# Mutations of an antibody Fv against a streptococcal DUF1934 protein

The surface covered by the binder lay across several strands and adjoining loops of a DUF1934 domain-containing protein from Streptococcus. Its chemistry was mixed, with acidic, basic and polar side chains interspersed among nonpolar ones.

Target sequence: MKIIIDNKIMMDQDIDMVHEEAHGEYKEKGDFSYLIYTNSEKERVILKFNASELTVTRFSKPQSIMKFEKDTFAPAQIPSPVGLQRLVTKTTQFALNQGDQELILHYQLLSHPEAEEALADYQMRLRWEA

Starting antibody Fv: VH: QVQLQESGPGLVKPSETLSLTCTVSGFSIKPAFSHWVRQAPGKGLEWLGVIDPSGEHSYNTPFTSRLTISVDTSKNQFSLKLSSVTAADTAVYYCAREFINFLRHWGQGTLVTVSS VL: EIVLTQSPDFQSVTPKEKVTITCRASQSVYTKVHWYQQKPDQSPKLLIKHASTRASGIPSRFSGSGSGTDFTLTINSLEAEDAATYYCQQYSYTHYTFGQGTKLEIK

Folding the sequences together gives this model.
């Protein structure tokens, strides 16, 4: 299973385009689909998703967990220079096309739900193909 | 536009505490990591440490016993205290604002001289 | 602790020439390296992020490459205003580290 992640990262006045390809597994269990792969830093990554939510678990040290929920806020925990940082995602677009094997995710990363400024804006496209 | 400005005494006596404040304008420090970096005359850049808006910090190993970084989000400021200074602490001190793993915005730098 | 060692420490260069600066990490930092330019009496300026991505507003003559322990900054056609000191910086761990710097002067 080939996994393709394209991510447009917008912070301040910078735009960063990130492309990642990996080889991994696709599984379904209950109401969820799972993509499981090893990233370029040799860390296991698990993407657990359905039509309304995505959880990204990255087995870094410390472990990173990012949650996304369609049209709302969700918790995120990511590595930072000061240890594990607790943040919030605000999802502005969440579109799963299971037939095309594609997930479109647009979100902001915030320090807390009431933050006046986003840390960054993200436009991510996840694809998987045999 | 984002501006960072260092302020504080330019001269500090040996064994005393060097104290600097970075004032940020144009953007809030609440969503960012706040760093201090220094540069001794004719030398390279030396990272001192970082603080987040909640007060969590990480200091470069040689400075862990002498360095305190603090943040005041209500004033949009963060500060540096370096205790027990010697002539080796003479440097230009920069404050810097991190945007996701890189130091995007830097202050102009302020020279602090440690001398009797 | 991760040590970054740059080479050369100093280079005198002619305009229009290709310049290559290297940065070697004491252990793998993957692609987690940035490059900064510092002109005399100025603060550092970000040039290259994540080993190979030019920062906004940086001329196309600057490029970066590398992964793991070996990284390169390249200036394909040196301009007079490129006379400066260049630093690599790693961010793979909680402590950031700078290389010792590479000074470029114009002949």

Residues were numbered sequentially along each chain rather than by an antibody convention, with VH and VL denoting the binder's heavy and light variable domains. All structures and binding effects described here were computed, and only experiments could confirm them. Each variant was compared with the parent sequence, meaning the best design at that point. The starting Fv could not be placed on the target with confidence.

## 1. VH Phe33Asn

When VH Phe33Asn was introduced into the parent sequence, predicted binding was left essentially unchanged. The mutation exchanged an aromatic ring in CDR-H1 for a small polar amide. Neither design had a dependable pose, so contacts could not explain this tolerance, and the parent sequence was retained.

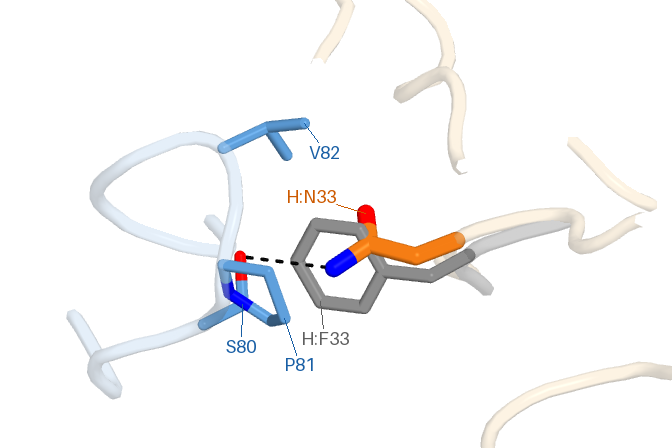
VH Phe33Asn, with the old binder laid onto the new pose, showing the old side chain in gray, the new one in orange and target Ser80, Pro81 and Val82 in blue. The close-ups each come from a single predicted structure, whose polar contacts are dashed; the text counts only contacts that most of the models share.

## 2. VH Glu56Tyr

The VH Glu56Tyr variant's modelled engagement with the target remained steady. Replacing a negative charge in CDR-H2 with a phenolic ring offered more surface for packing, but the position of the Fv stayed uncertain. The mutation was not carried forward.

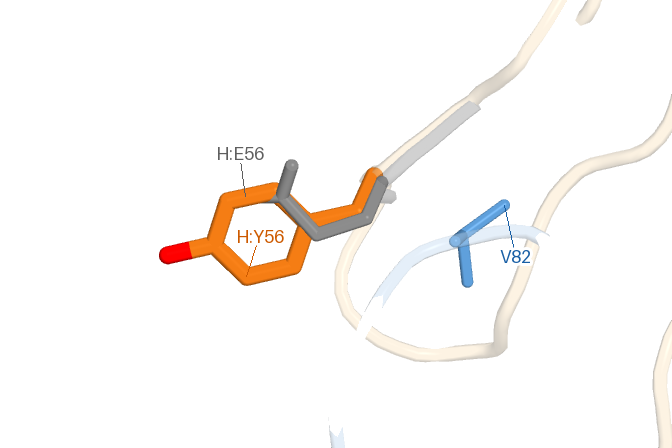
VH Glu56Tyr and target Val82, with the old binder laid onto the new pose.

## 3. VH His57Ile

VH His57Ile, when placed in the parent sequence, shifted predicted binding unfavorably. Isoleucine removed the hydrogen-bonding capacity of this CDR-H2 side chain and added a branch close to the backbone. Either might have disturbed the loop, although no reliable contacts were available to test the idea. Histidine was kept.

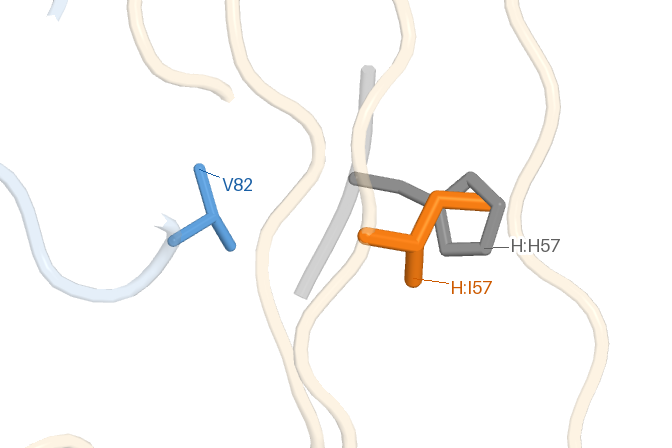
VH His57Ile, shown with target Val82.

## 4. VH Ser28His

In the case of VH Ser28His, computed binding was largely unaffected. Whereas the parent sequence had no settled pose, the variant brought its CDR-H1 histidine into glancing contact with target Asp12. So marginal a contact probably contributed little, and serine was retained.

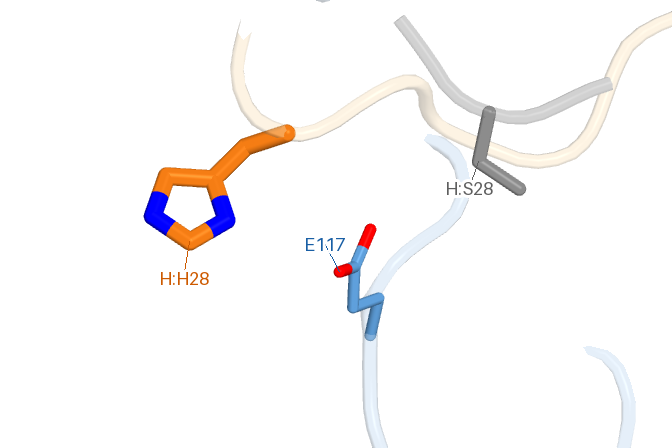
VH Ser28His and target Glu117, with the old binder superimposed on the new pose.

## 5. VL Lys32Ala

The VL Lys32Ala mutant was expected to bind the target less avidly than the parent sequence. Alanine stripped this CDR-L1 position of both a positive charge and a long aliphatic chain. With neither design reliably placed, the two losses could not be told apart, and lysine stayed.

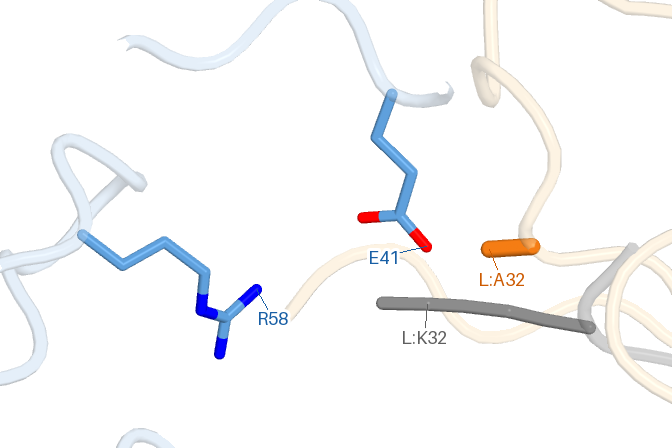
VL Lys32Ala, shown with target Glu41 and Arg58.

## 6. VH Pro31Tyr

According to the prediction, the VH Pro31Tyr variant bound the target worse than the parent sequence. Proline restricts the backbone, so a bulky tyrosine may have altered the shape of CDR-H1. Both poses were too uncertain to confirm this, and the mutation was discarded.

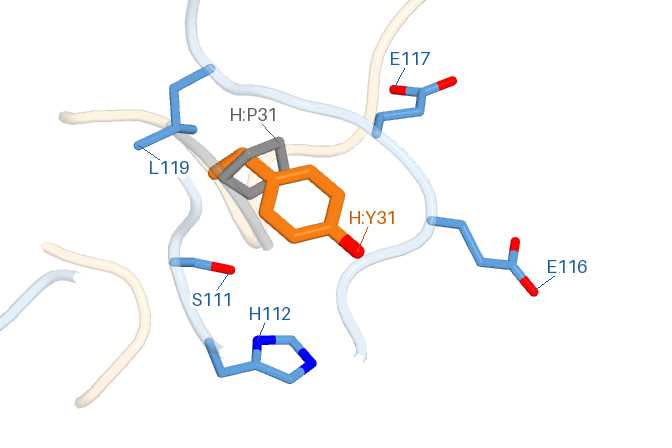
VH Pro31Tyr, shown with target Ser111, His112, Glu116, Glu117 and Leu119.

## 7. VH Val50Phe

When VH Val50Phe was introduced, predicted binding was weakened. An aromatic ring may have been too large for the space that valine occupied at the base of CDR-H2, although neither design gave a pose firm enough to reveal crowding. Valine was retained.

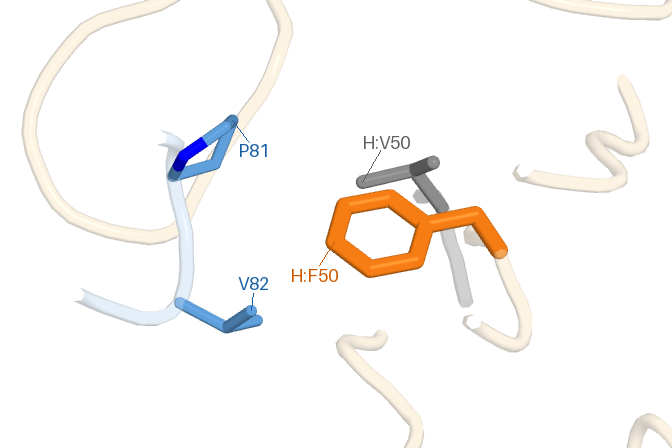
VH Val50Phe, shown with target Pro81 and Val82.

## 8. VH Ser58Glu

The VH Ser58Glu variant's engagement with the target was predicted to fade. A short, neutral side chain in CDR-H2 became a longer, negatively charged one unable to donate a hydrogen bond. Without trustworthy contacts, the cause remained open, and the parent sequence stood.

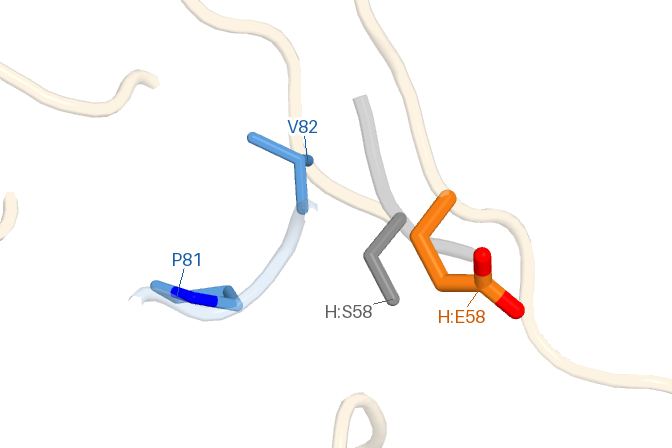
VH Ser58Glu, shown with target Pro81 and Val82.

## 9. VH Ser58Asn

VH Ser58Asn, when placed in the parent sequence, shifted predicted binding favorably. The previously uncertain pose became defined, with the CDR-H2 asparagine forming a hydrogen bond to the backbone of target Pro81.

Proline has no backbone NH within a chain, so its available partner is the carbonyl oxygen, which requires a donor. This suggested one explanation for all three residues examined here: serine was perhaps too short, glutamate could not donate, and asparagine combined sufficient reach with a neutral donor group. The variant became the parent sequence.

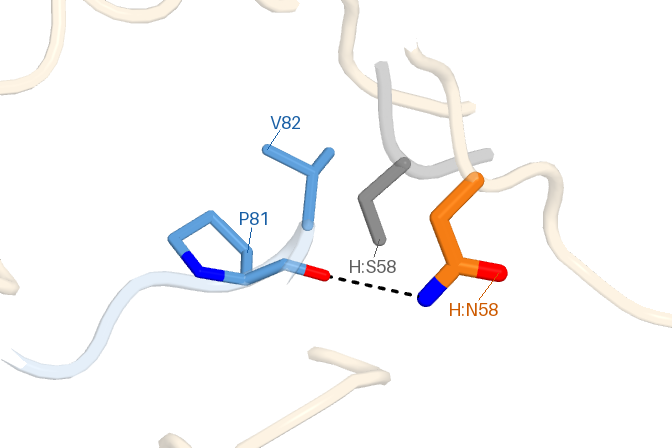
VH Ser58Asn, shown with target Pro81 and Val82.

## 10. VL Lys49His

As for VL Lys49His, modelled binding was essentially unaffected. This framework lysine had formed a salt bridge with target Asp16, whereas histidine simply rested against that residue. Elsewhere, VH Ile100 gained contact with target Ile9, and VL Tyr30 with target Glu41. The added packing may have offset the lost ion pair, but the mutation was not adopted.

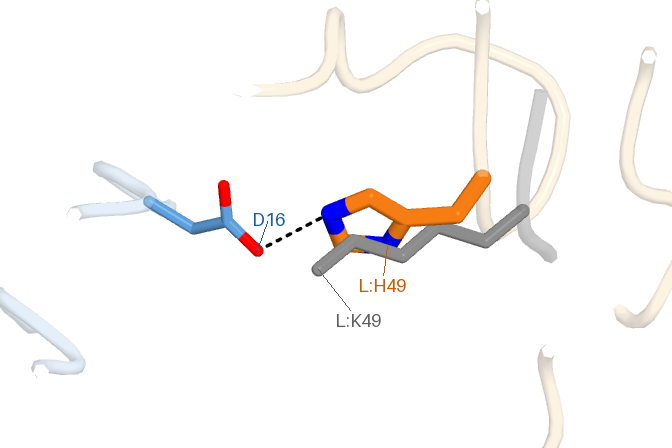
VL Lys49His, shown with target Asp16.

## 11. VH Asp52Asn

The VH Asp52Asn mutant was expected to bind the target more avidly than the parent sequence. This CDR-H2 residue lay against target Val82 both before and after the mutation, so a change of partner did not explain the gain. Aspartate and asparagine are nearly identical in shape, and the neutral amide was probably less costly to shield from water beside a nonpolar valine. The mutation joined VH Ser58Asn in the parent sequence.

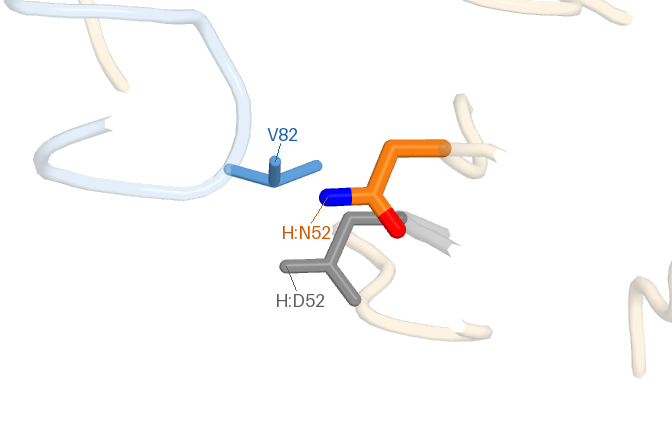
VH Asp52Asn, shown with target Val82.

## 12. VH Ile100Val

According to the prediction, the VH Ile100Val variant bound the target about as well as the parent sequence. The CDR-H3 isoleucine had packed against target Ile9, which valine, one carbon smaller, only grazed. Close packing at this spot therefore appeared to matter little, and isoleucine was kept.

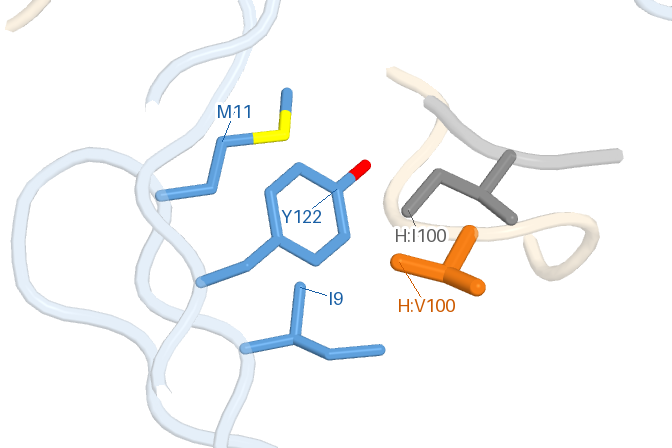
VH Ile100Val, shown with target Ile9, Met11 and Tyr122.

## 13. VH Pro53Phe

When VH Pro53Phe was introduced into the parent sequence, predicted binding was greatly improved. The CDR-H2 proline had made no consistent contact with the target, whereas phenylalanine packed against target Ser111. Contacts also appeared in other loops: VH Pro31 met target Met11, VH Phe99 met target Ile15, and VH Arg97 formed a salt bridge with target Asp14.

The ring may have bridged a gap and helped seat CDR-H1 and CDR-H3, while removing proline may also have freed the CDR-H2 backbone. This single substitution could not separate those effects. It was carried forward with both asparagines.

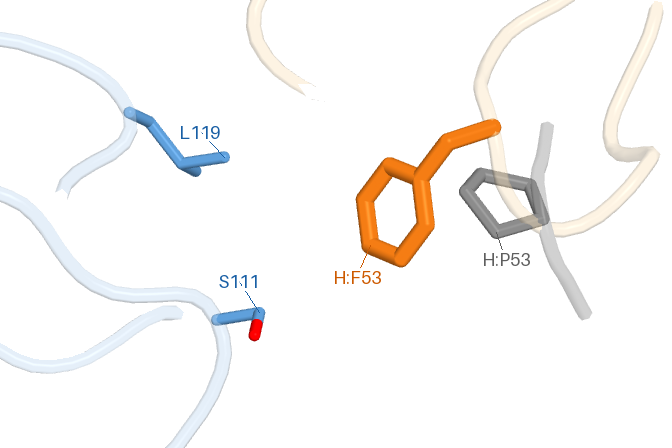
VH Pro53Phe, shown with target Ser111 and Leu119.

## 14. VH Val50Trp

The VH Val50Trp variant's engagement with the target was predicted to fade sharply. Valine had sat against target Pro81, but with tryptophan the Fv could no longer be positioned reliably. Together with the earlier loss from phenylalanine, this suggested that the base of CDR-H2 had too little room for an aromatic side chain. The mutation was rejected.

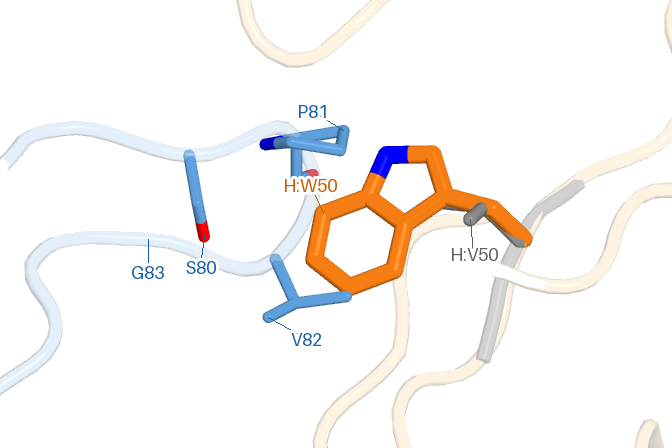
VH Val50Trp and target Ser80, Pro81, Val82 and Gly83, with the variant laid onto the earlier design's pose.

## The resulting design and the preferences of the target

The best design overall carried VH Asp52Asn, Pro53Phe and Ser58Asn, all in CDR-H2. It was predicted to bind far better than the starting Fv, although its interface was modelled with only moderate confidence.

Final sequence: VH: QVQLQESGPGLVKPSETLSLTCTVSGFSIKPAFSHWVRQAPGKGLEWLGVINFSGEHNYNTPFTSRLTISVDTSKNQFSLKLSSVTAADTAVYYCAREFINFLRHWGQGTLVTVSS VL: EIVLTQSPDFQSVTPKEKVTITCRASQSVYTKVHWYQQKPDQSPKLLIKHASTRASGIPSRFSGSGSGTDFTLTINSLEAEDAATYYCQQYSYTHYTFGQGTKLEIK

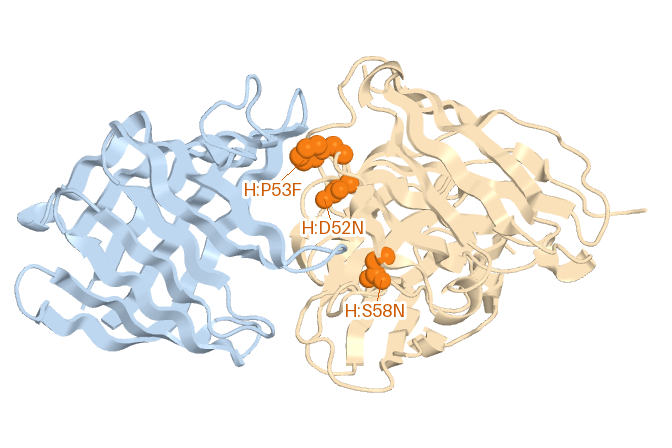
The whole final complex, with the target in pale blue, the binder in pale orange and the side chains that differ from the start as orange spheres.

Around the target loop bearing Pro81 and Val82, the predictions favored a close fit with neutral side chains at VH positions 50, 52 and 58. VH Phe33, VH Glu56 and VL Tyr96 also lay against this loop. Mutation of the first two had been tolerated, but only before a defined pose emerged.

Along the target segment from Ile9 to Asp16, the model paired nonpolar packing with complementary charge. VH Phe99 covered much of this stretch, supported by VH Phe27, Pro31 and Ile100. Salt bridges linked VH Arg97 to target Asp12 and Asp14, VH Arg104 to target Asp14, and VL Lys49 to target Asp16. The roles of these phenylalanines and arginines were never tested by mutation. Elsewhere, VL Tyr30 and Lys32 met target Glu41, although the lysine also lay near the like charge of target Arg58.

Overall, the predictions favored a compact nonpolar residue at VH 50, a neutral amide at VH 52, an aromatic ring at VH 53 and an amide donor at VH 58, with some latitude at VH 100 and VL 49. They argued against aromatic bulk at VH 50 and negative charge at VH 52 or 58 and, with less structural support, against VH Pro31Tyr, VH His57Ile and VL Lys32Ala.